# Editing a nanobody against a DUF4242 protein

The target was a bacterial DUF4242 domain-containing protein, or possibly one domain of it. Its binding site combined a largely hydrophobic patch of strands with neighbouring loops that carried charged side chains.

Target sequence: MARIYQTRDMGMADIRAALVDHPGEADLCVRRVGSWGLADGDARWYICTNRQDAQVCVWFGSRGMAEVKICFVSDYTQAGWKTAHRLRGRFSR

Starting nanobody: QLQLVESGGGLVQAGGSMRLSCAASRNINVFSLGWHRQAPGKQRELVAKIGVSRTEYADSVKGRFTISRDNTKNTVYLQMNSLKVEDTAVYYCAAKNLILGDEYWGQGTQVTVSS

A model of the two together, with the target as the first chain:
């Protein structure tokens, strides 16, 4: 289950990401989930408001500084990795 | 926890131009931003929206209005050209945190287009 905290400090981030507007531009399409039981794998994120509740801290910034491009989607059938990526498994740990 | 303040509204003649600004109280990098308007006796409608870079427009304003954002100034703009009387409305700035999903609204600025 991906418990994610957004950090504004790149130095505190486990993963650096960039937001993109369209699934076709993304490495990973993510669906936010509102409950713990709905999160499974890298592509369903429970967004934590407190850092101590999260397993992974993510910084969102420019594409040039990012290791992964993320698009948030509302359709769970669109959620998932678009290609093979070195970060597969890293959000759900 | 995001405050939005619109400016740039006022009176303009039909066929004229006007630029609205919306200043945010903090960094807007992870926000989708937009402009809505509400004319007297009508429902609020989306005018223009901008994500990270992709824009969307209401059909009634396409080709006349341009939305843009300057993340270094925490500001979003609406350039309105070829204004029509039917563009008269209160214009509201809105923002959505793309990560958390929270929505925020400004107080609005009046735009009046005279014939």
């Amino acid at each position: 289950m991906a418990r994610i905290y957004q950090t504004r400090d790149m130095g505190m981030a486990d993963i650096r990401a960039a937001l993109v507007d369209h699934p076709g531009e993304a490495d990973l399409c993510v669906r936010r989930v509102g409950s713990w039981g709905l999160a499974d794998g890298d592509a369903r994120w429970y967004i934590c408001t407190n850092r101590q509740d999260a397993q992974v801290c993510v910084w969102f910034g420019s594409r040039g500084m990012a290791e992964v491009k993320i698009c948030f989607v509302s359709d769970y059938t669109q959620a998932g990795w678009k290609t093979a990526h070195r970060l597969r498994g890293r959000f759900s740990r | 926890q995001l405050q939005l303040v619109e400016s740039g509204g006022g009176l303009v003649q039909a066929g004229g131009s006007m630029r609205l600004s919306c200043a945010a109280s903090r960094n807007i990098n992870v926000f989708s931003l937009g402009w809505h308007r509400q004319a007297p006796g009508k429902q609020r409608e989306l005018v223009a929206k901008i994500g990270v870079s992709r824009t969307e427009y209401a059909d009634s304003v396409k080709g006349r209005f341009t939305i843009s954002r300057d993340n270094t100034k925490n500001t979003v703009y609406l350039q309105m050209n070829s204004l029509k009387v039917e563009d008269t409305a209160v214009y509201y700035c809105a923002a959505k945190n793309l990560i958390l999903g929270d929505e925020y609204w400004g107080q609005g600025t009046q735009v009046t287009v005279s014939s």

On the target, Q6, L19, I47, F60 and F72 lay in strands, while R8, V20, D21, H22, R32, G61 and S62 lay in loops. All structures and binding effects here came from computation rather than experiment. Each trial was compared with the parent, meaning the best design up to that point.

## CDR3 and CDR2 across the site

Trial 1, I99→R in CDR3, gave a large predicted loss. I99 had nestled among target Q6, I47, F60 and F72, with a backbone hydrogen bond to target R32. The variant could not be placed reliably, probably because a charged side chain suited this greasy patch poorly.

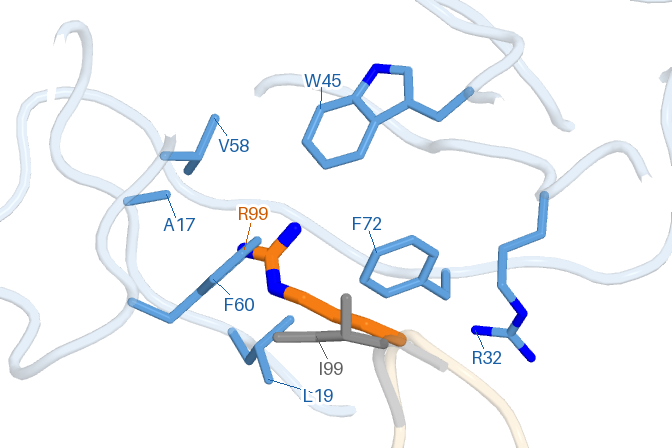
I99→R is overlaid on the parent's pose near target R32, F60 and F72, with the old side chain gray, the new one orange and target residues blue. The close-ups each come from a single predicted structure, whose polar contacts are dashed; only those that persist from model to model count as bonds in the text.

With V52→I/L98→G in trial 2, predicted binding was much weaker. V52 in CDR2 and L98 in CDR3 had both rested against target L19, and no dependable binding mode remained. Glycine removes packing surface and loosens the backbone, making it the likelier cause, though it was not tested alone.

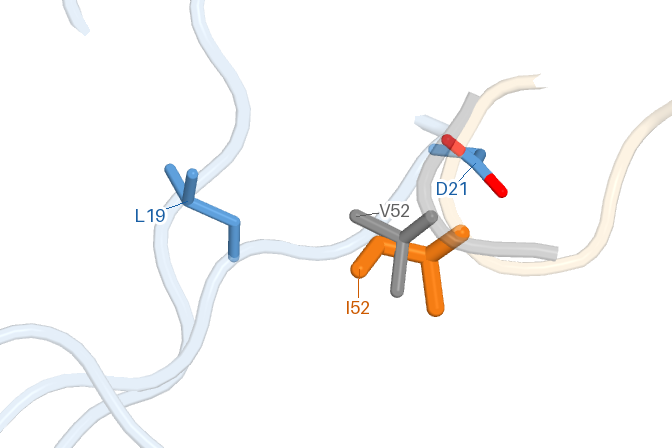
V52→I is overlaid on the parent's pose beside target L19 and D21.

Trial 3, G51→Q/G101→M, left predicted affinity about the same. Position 51 in CDR2 only grazed target D21 before and after. M101 in CDR3 leaned on target R32, and binder K96 no longer sat near that like charge, but these changes brought no net benefit.

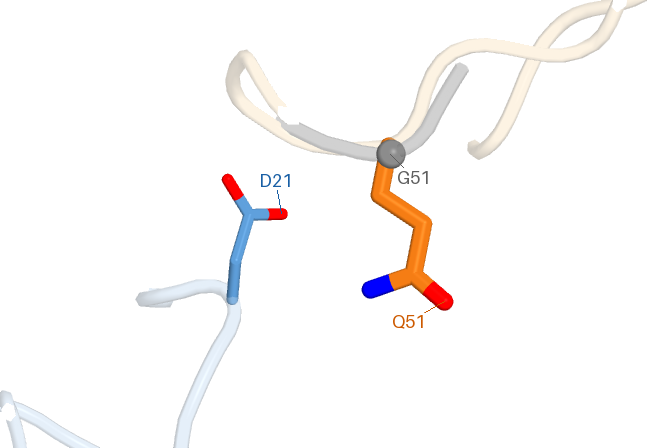
G51→Q is shown beside target D21.

## CDR1 and the edge of the patch

In trial 4, V30→E/G51→N was predicted to impair binding. Position 30 in CDR1 traded packing against target L19 for a hydrogen bond to target Q6 and a salt bridge with target R8, while N51 stayed peripheral. Some packing appeared elsewhere, but binder L100 lost target I47. The new polar contacts may not have repaid the cost of stripping water from a carboxylate.

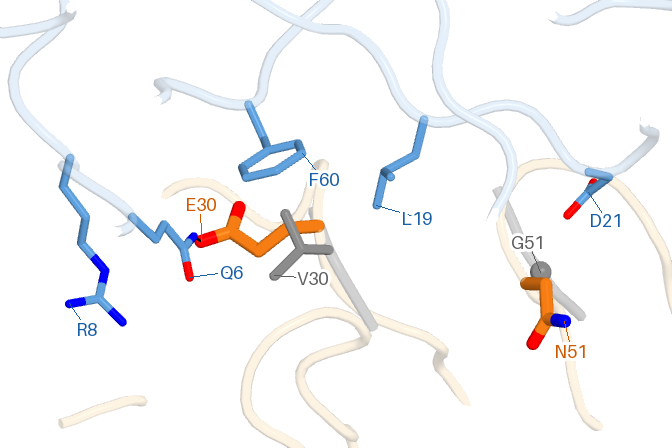
V30→E/G51→N is shown with target Q6, R8, L19, D21 and F60.

Trial 5 made the CDR1 edit N29→F, and predicted affinity was lower. N29 had lacked a steady partner, whereas the ring lay against target G61 and S62. Binder R26 and V52 gained packing too, but L100 again lost target I47, so fitting the ring may have disturbed the rest of the interface.

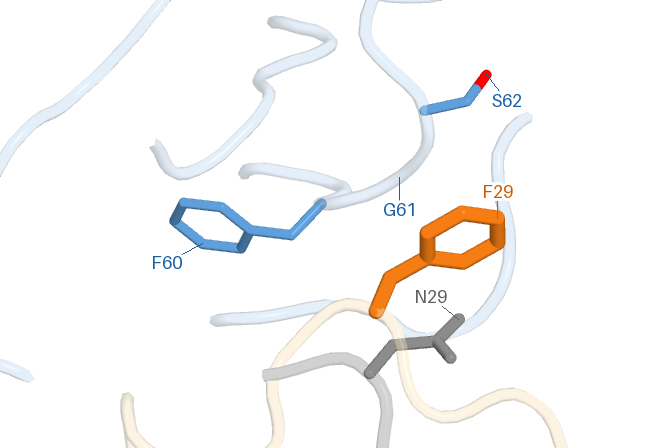
N29→F is shown with target F60, G61 and S62.

## Around target L19 and D21

G51→K/I99→R, in trial 6, produced a large predicted loss. No trustworthy complex emerged. The arginine alone had done the same, so losing the hydrophobic side chain at 99 to a charged one seemed explanation enough.

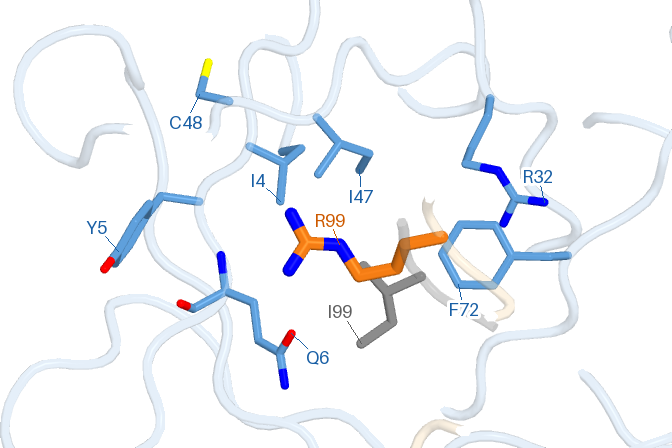
I99→R is overlaid on the parent's pose near target Q6, R32, I47 and F72.

Trial 7 introduced V52→H/L98→E, and predicted affinity was far lower. H52 kept target L19 and the backbone hydrogen bond to target D21, but stopped packing against D21. E98 kept its backbone bond to target R32 but lost L19. A carboxylate was plausibly a poor substitute for leucine here, although the histidine could have contributed.

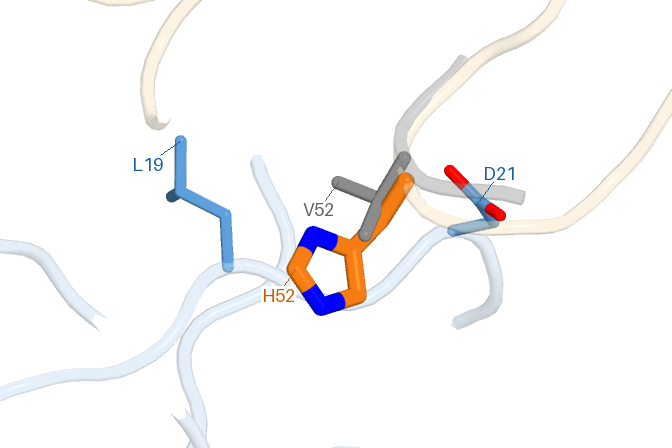
V52→H is shown with target L19 and D21.

L98→M alone, in trial 8, made little difference to predicted binding. Methionine still covered target L19, although the backbone bond to target R32 disappeared, as did a hydrogen bond from binder S53 to target D21. Alongside the glycine and glutamate variants, this suggested that hydrophobic bulk mattered more at 98 than the backbone bond.

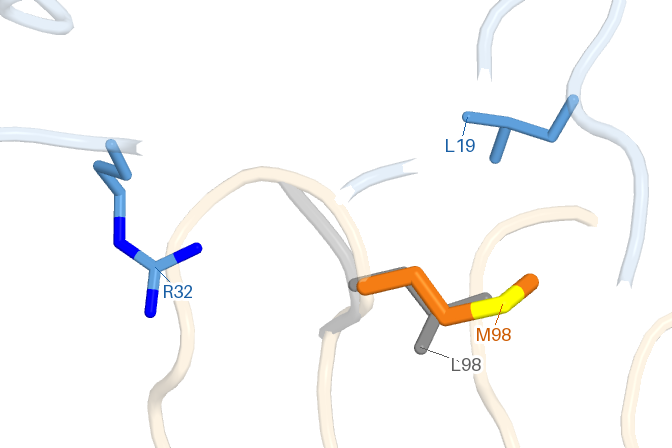
L98→M is shown with target L19 and R32.

Trial 9, S53→N in CDR2, left predicted affinity essentially unchanged. The backbone hydrogen bond to target D21 survived, while the serine's side-chain bond was lost and appeared dispensable. The starting design remained the parent.

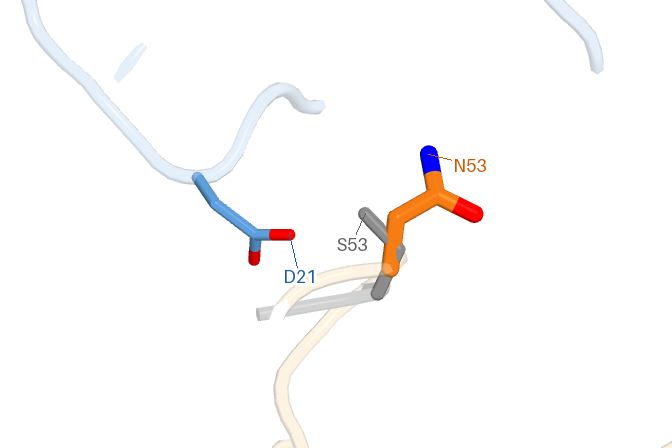
S53→N is shown beside target D21.

## The hydrophobic patch and target R32

Trial 10 combined V52→Q/I99→L for a predicted gain, and this became the parent. Q52 kept valine's contacts and also reached target V20, while L99 had the same partners as isoleucine. In CDR1, R26 now lay against target R8, V30 reached target Q6, and N29 hydrogen-bonded to the backbone of target F60. Binder K96 was also no longer near target R32. The nanobody may have settled into a closer fit, though neither edit could be credited separately.

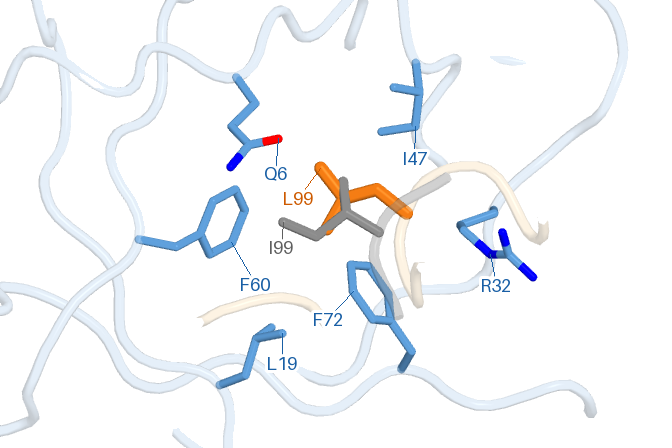
I99→L is shown among target Q6, L19, R32, I47, F60 and F72.

After Q52→V/N97→D in trial 11, predicted binding was weaker. Valine touched the same target residues as glutamine, L19, V20 and D21, and position 97 in CDR3 only brushed target R32 either way. The contacts did not explain the loss.

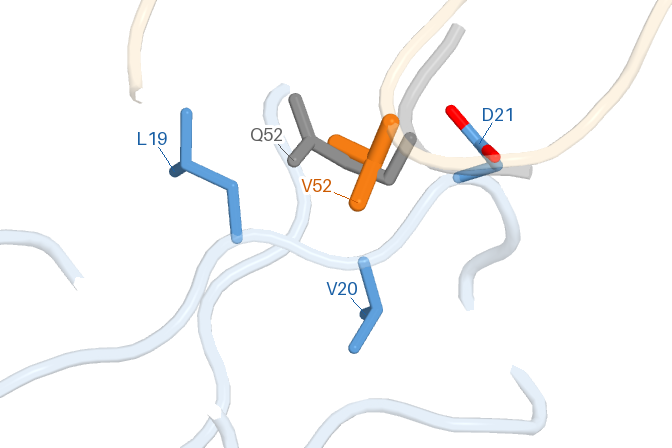
Q52→V is shown with target L19, V20 and D21.

In trial 12, N97→D/G101→D was predicted to improve binding, and both edits were carried forward. D101 formed a salt bridge with target R32, which glycine had scarcely reached, while D97 had no lasting target contact. Charge pairing at 101 was the natural explanation, though its effect was not isolated.

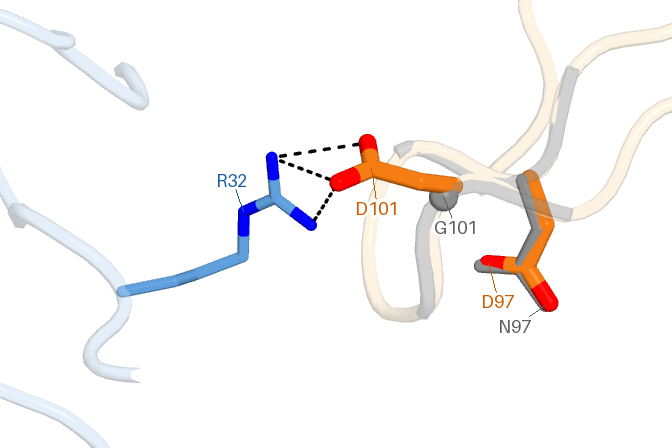
N97→D/G101→D is shown with target R32.

## The loops flanking the patch

Trial 13 applied N29→F to this parent, and predicted affinity was higher, so the edit was kept. N29 had both packed against target F60 and hydrogen-bonded to its backbone. The ring gave up that bond but spread across target F60, G61 and S62. The same edit had been a predicted loss in trial 5, where the ring missed F60 and binder L100 lost target I47. The intervening edits may have positioned CDR1 to accommodate it.

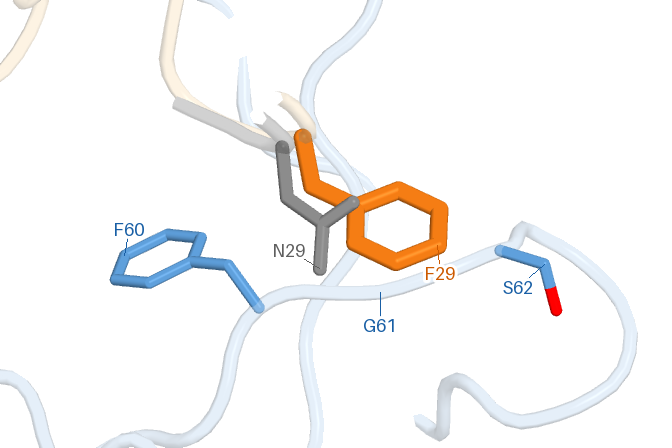
N29→F is shown against target F60, G61 and S62.

R54→S/L99→I brought a predicted loss in trial 14. In CDR2, S54 added a hydrogen bond to target D21 but gave up arginine's packing against target H22. I99 lacked leucine's contact with target Q6, and binder F29, V30 and L98 lost target F60, Q6 and F72, respectively. Looser packing probably outweighed the new bond, with either edit potentially responsible.

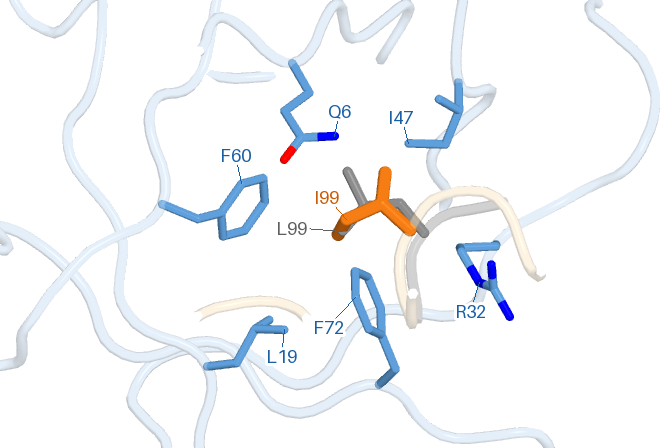
L99→I is shown among target Q6, L19, R32, I47, F60 and F72.

Trial 15 tested G51→K alone, and predicted binding held about level. Despite its opposite charge, lysine only skimmed target D21, as glycine had. Binder R54 lost target H22 without evident cost, which argued against that contact alone explaining trial 14.

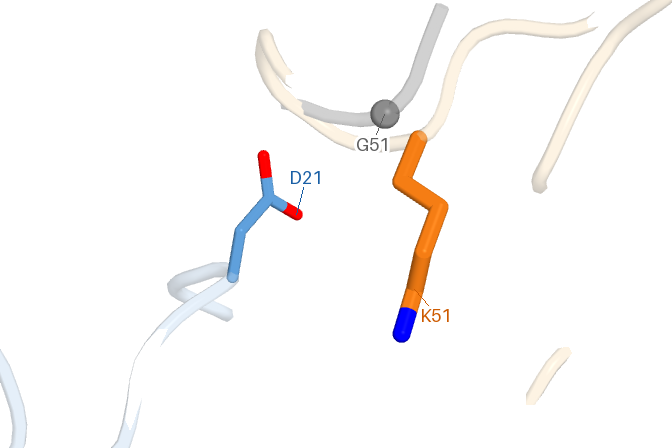
G51→K is shown beside target D21.

## CDR1 near target R8

With R26→W/F29→T in trial 16, predicted affinity was lower. Tryptophan removed the like charge beside target R8 but found no stable contact of its own. T29 kept target F60 without reaching G61 or S62, and binder Q52 and L98 lost target V20 and L19, respectively. Reduced packing was a plausible cause.

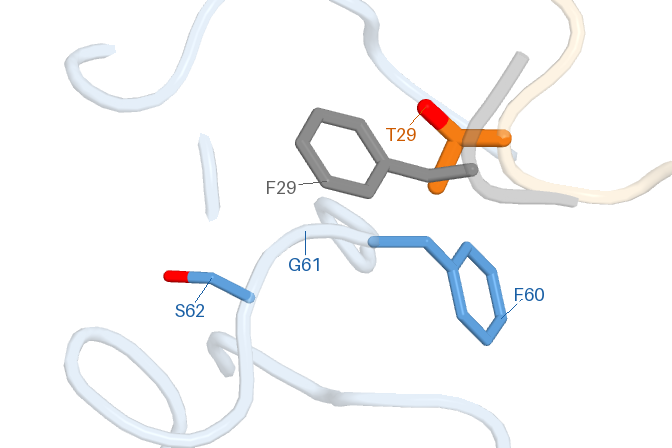
F29→T is shown with target F60, G61 and S62.

Trial 17, R26→Y/D101→E, gave no clear predicted change, so the parent stayed. Y26 lay against target R8 without arginine's like charge, and E101 preserved the salt bridge with target R32 while adding packing. Both substitutions seemed tolerated, unless opposing effects cancelled.

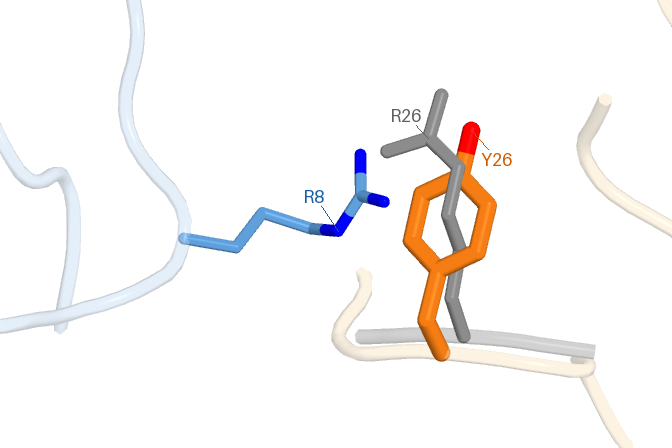
R26→Y is shown beside target R8.

## The whole interface

The best design came from trial 13 and carried N29→F/V52→Q/N97→D/I99→L/G101→D. Its interface was modelled with confidence, and its predicted binding was much stronger than that of the starting nanobody.

Final nanobody: QLQLVESGGGLVQAGGSMRLSCAASRNIFVFSLGWHRQAPGKQRELVAKIGQSRTEYADSVKGRFTISRDNTKNTVYLQMNSLKVEDTAVYYCAAKDLLLDDEYWGQGTQVTVSS

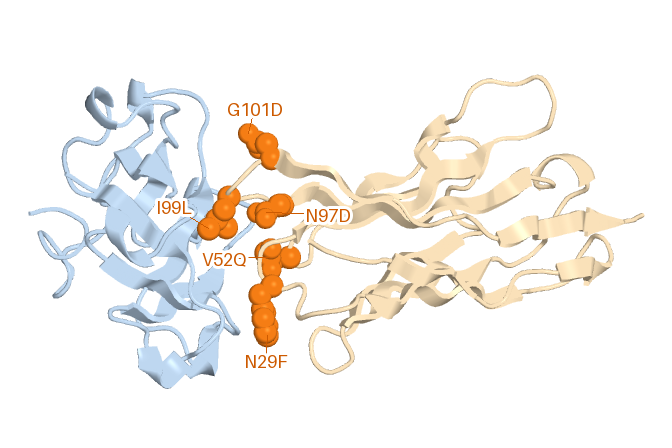
The final complex is shown with the target pale blue, the binder pale orange and the side chains that differ from the start as orange spheres.

The predictions favored a hydrophobic CDR3 over the target's strands: leucine or methionine at 98 against L19, leucine at 99 among Q6, I47, F60 and F72, and leucine at 100 against I47. Beside these, they favored an acidic side chain at binder position 101, paired with target R32. CDR2 held target D21 through backbone hydrogen bonds from positions 52 to 54, with Q52 and R54 supplying packing, while 51 and 53 tolerated change. In CDR1, the favored residues were valine at 30 and, once the other retained edits were present, phenylalanine at 29 across target F60 to S62.

The clearest thing to avoid was arginine at binder position 99. Paired edits also cast doubt on glycine or glutamate at 98 and glutamate at 30. Overall, the predictions favored keeping the centre of the interface nonpolar and placing complementary charge at its rim.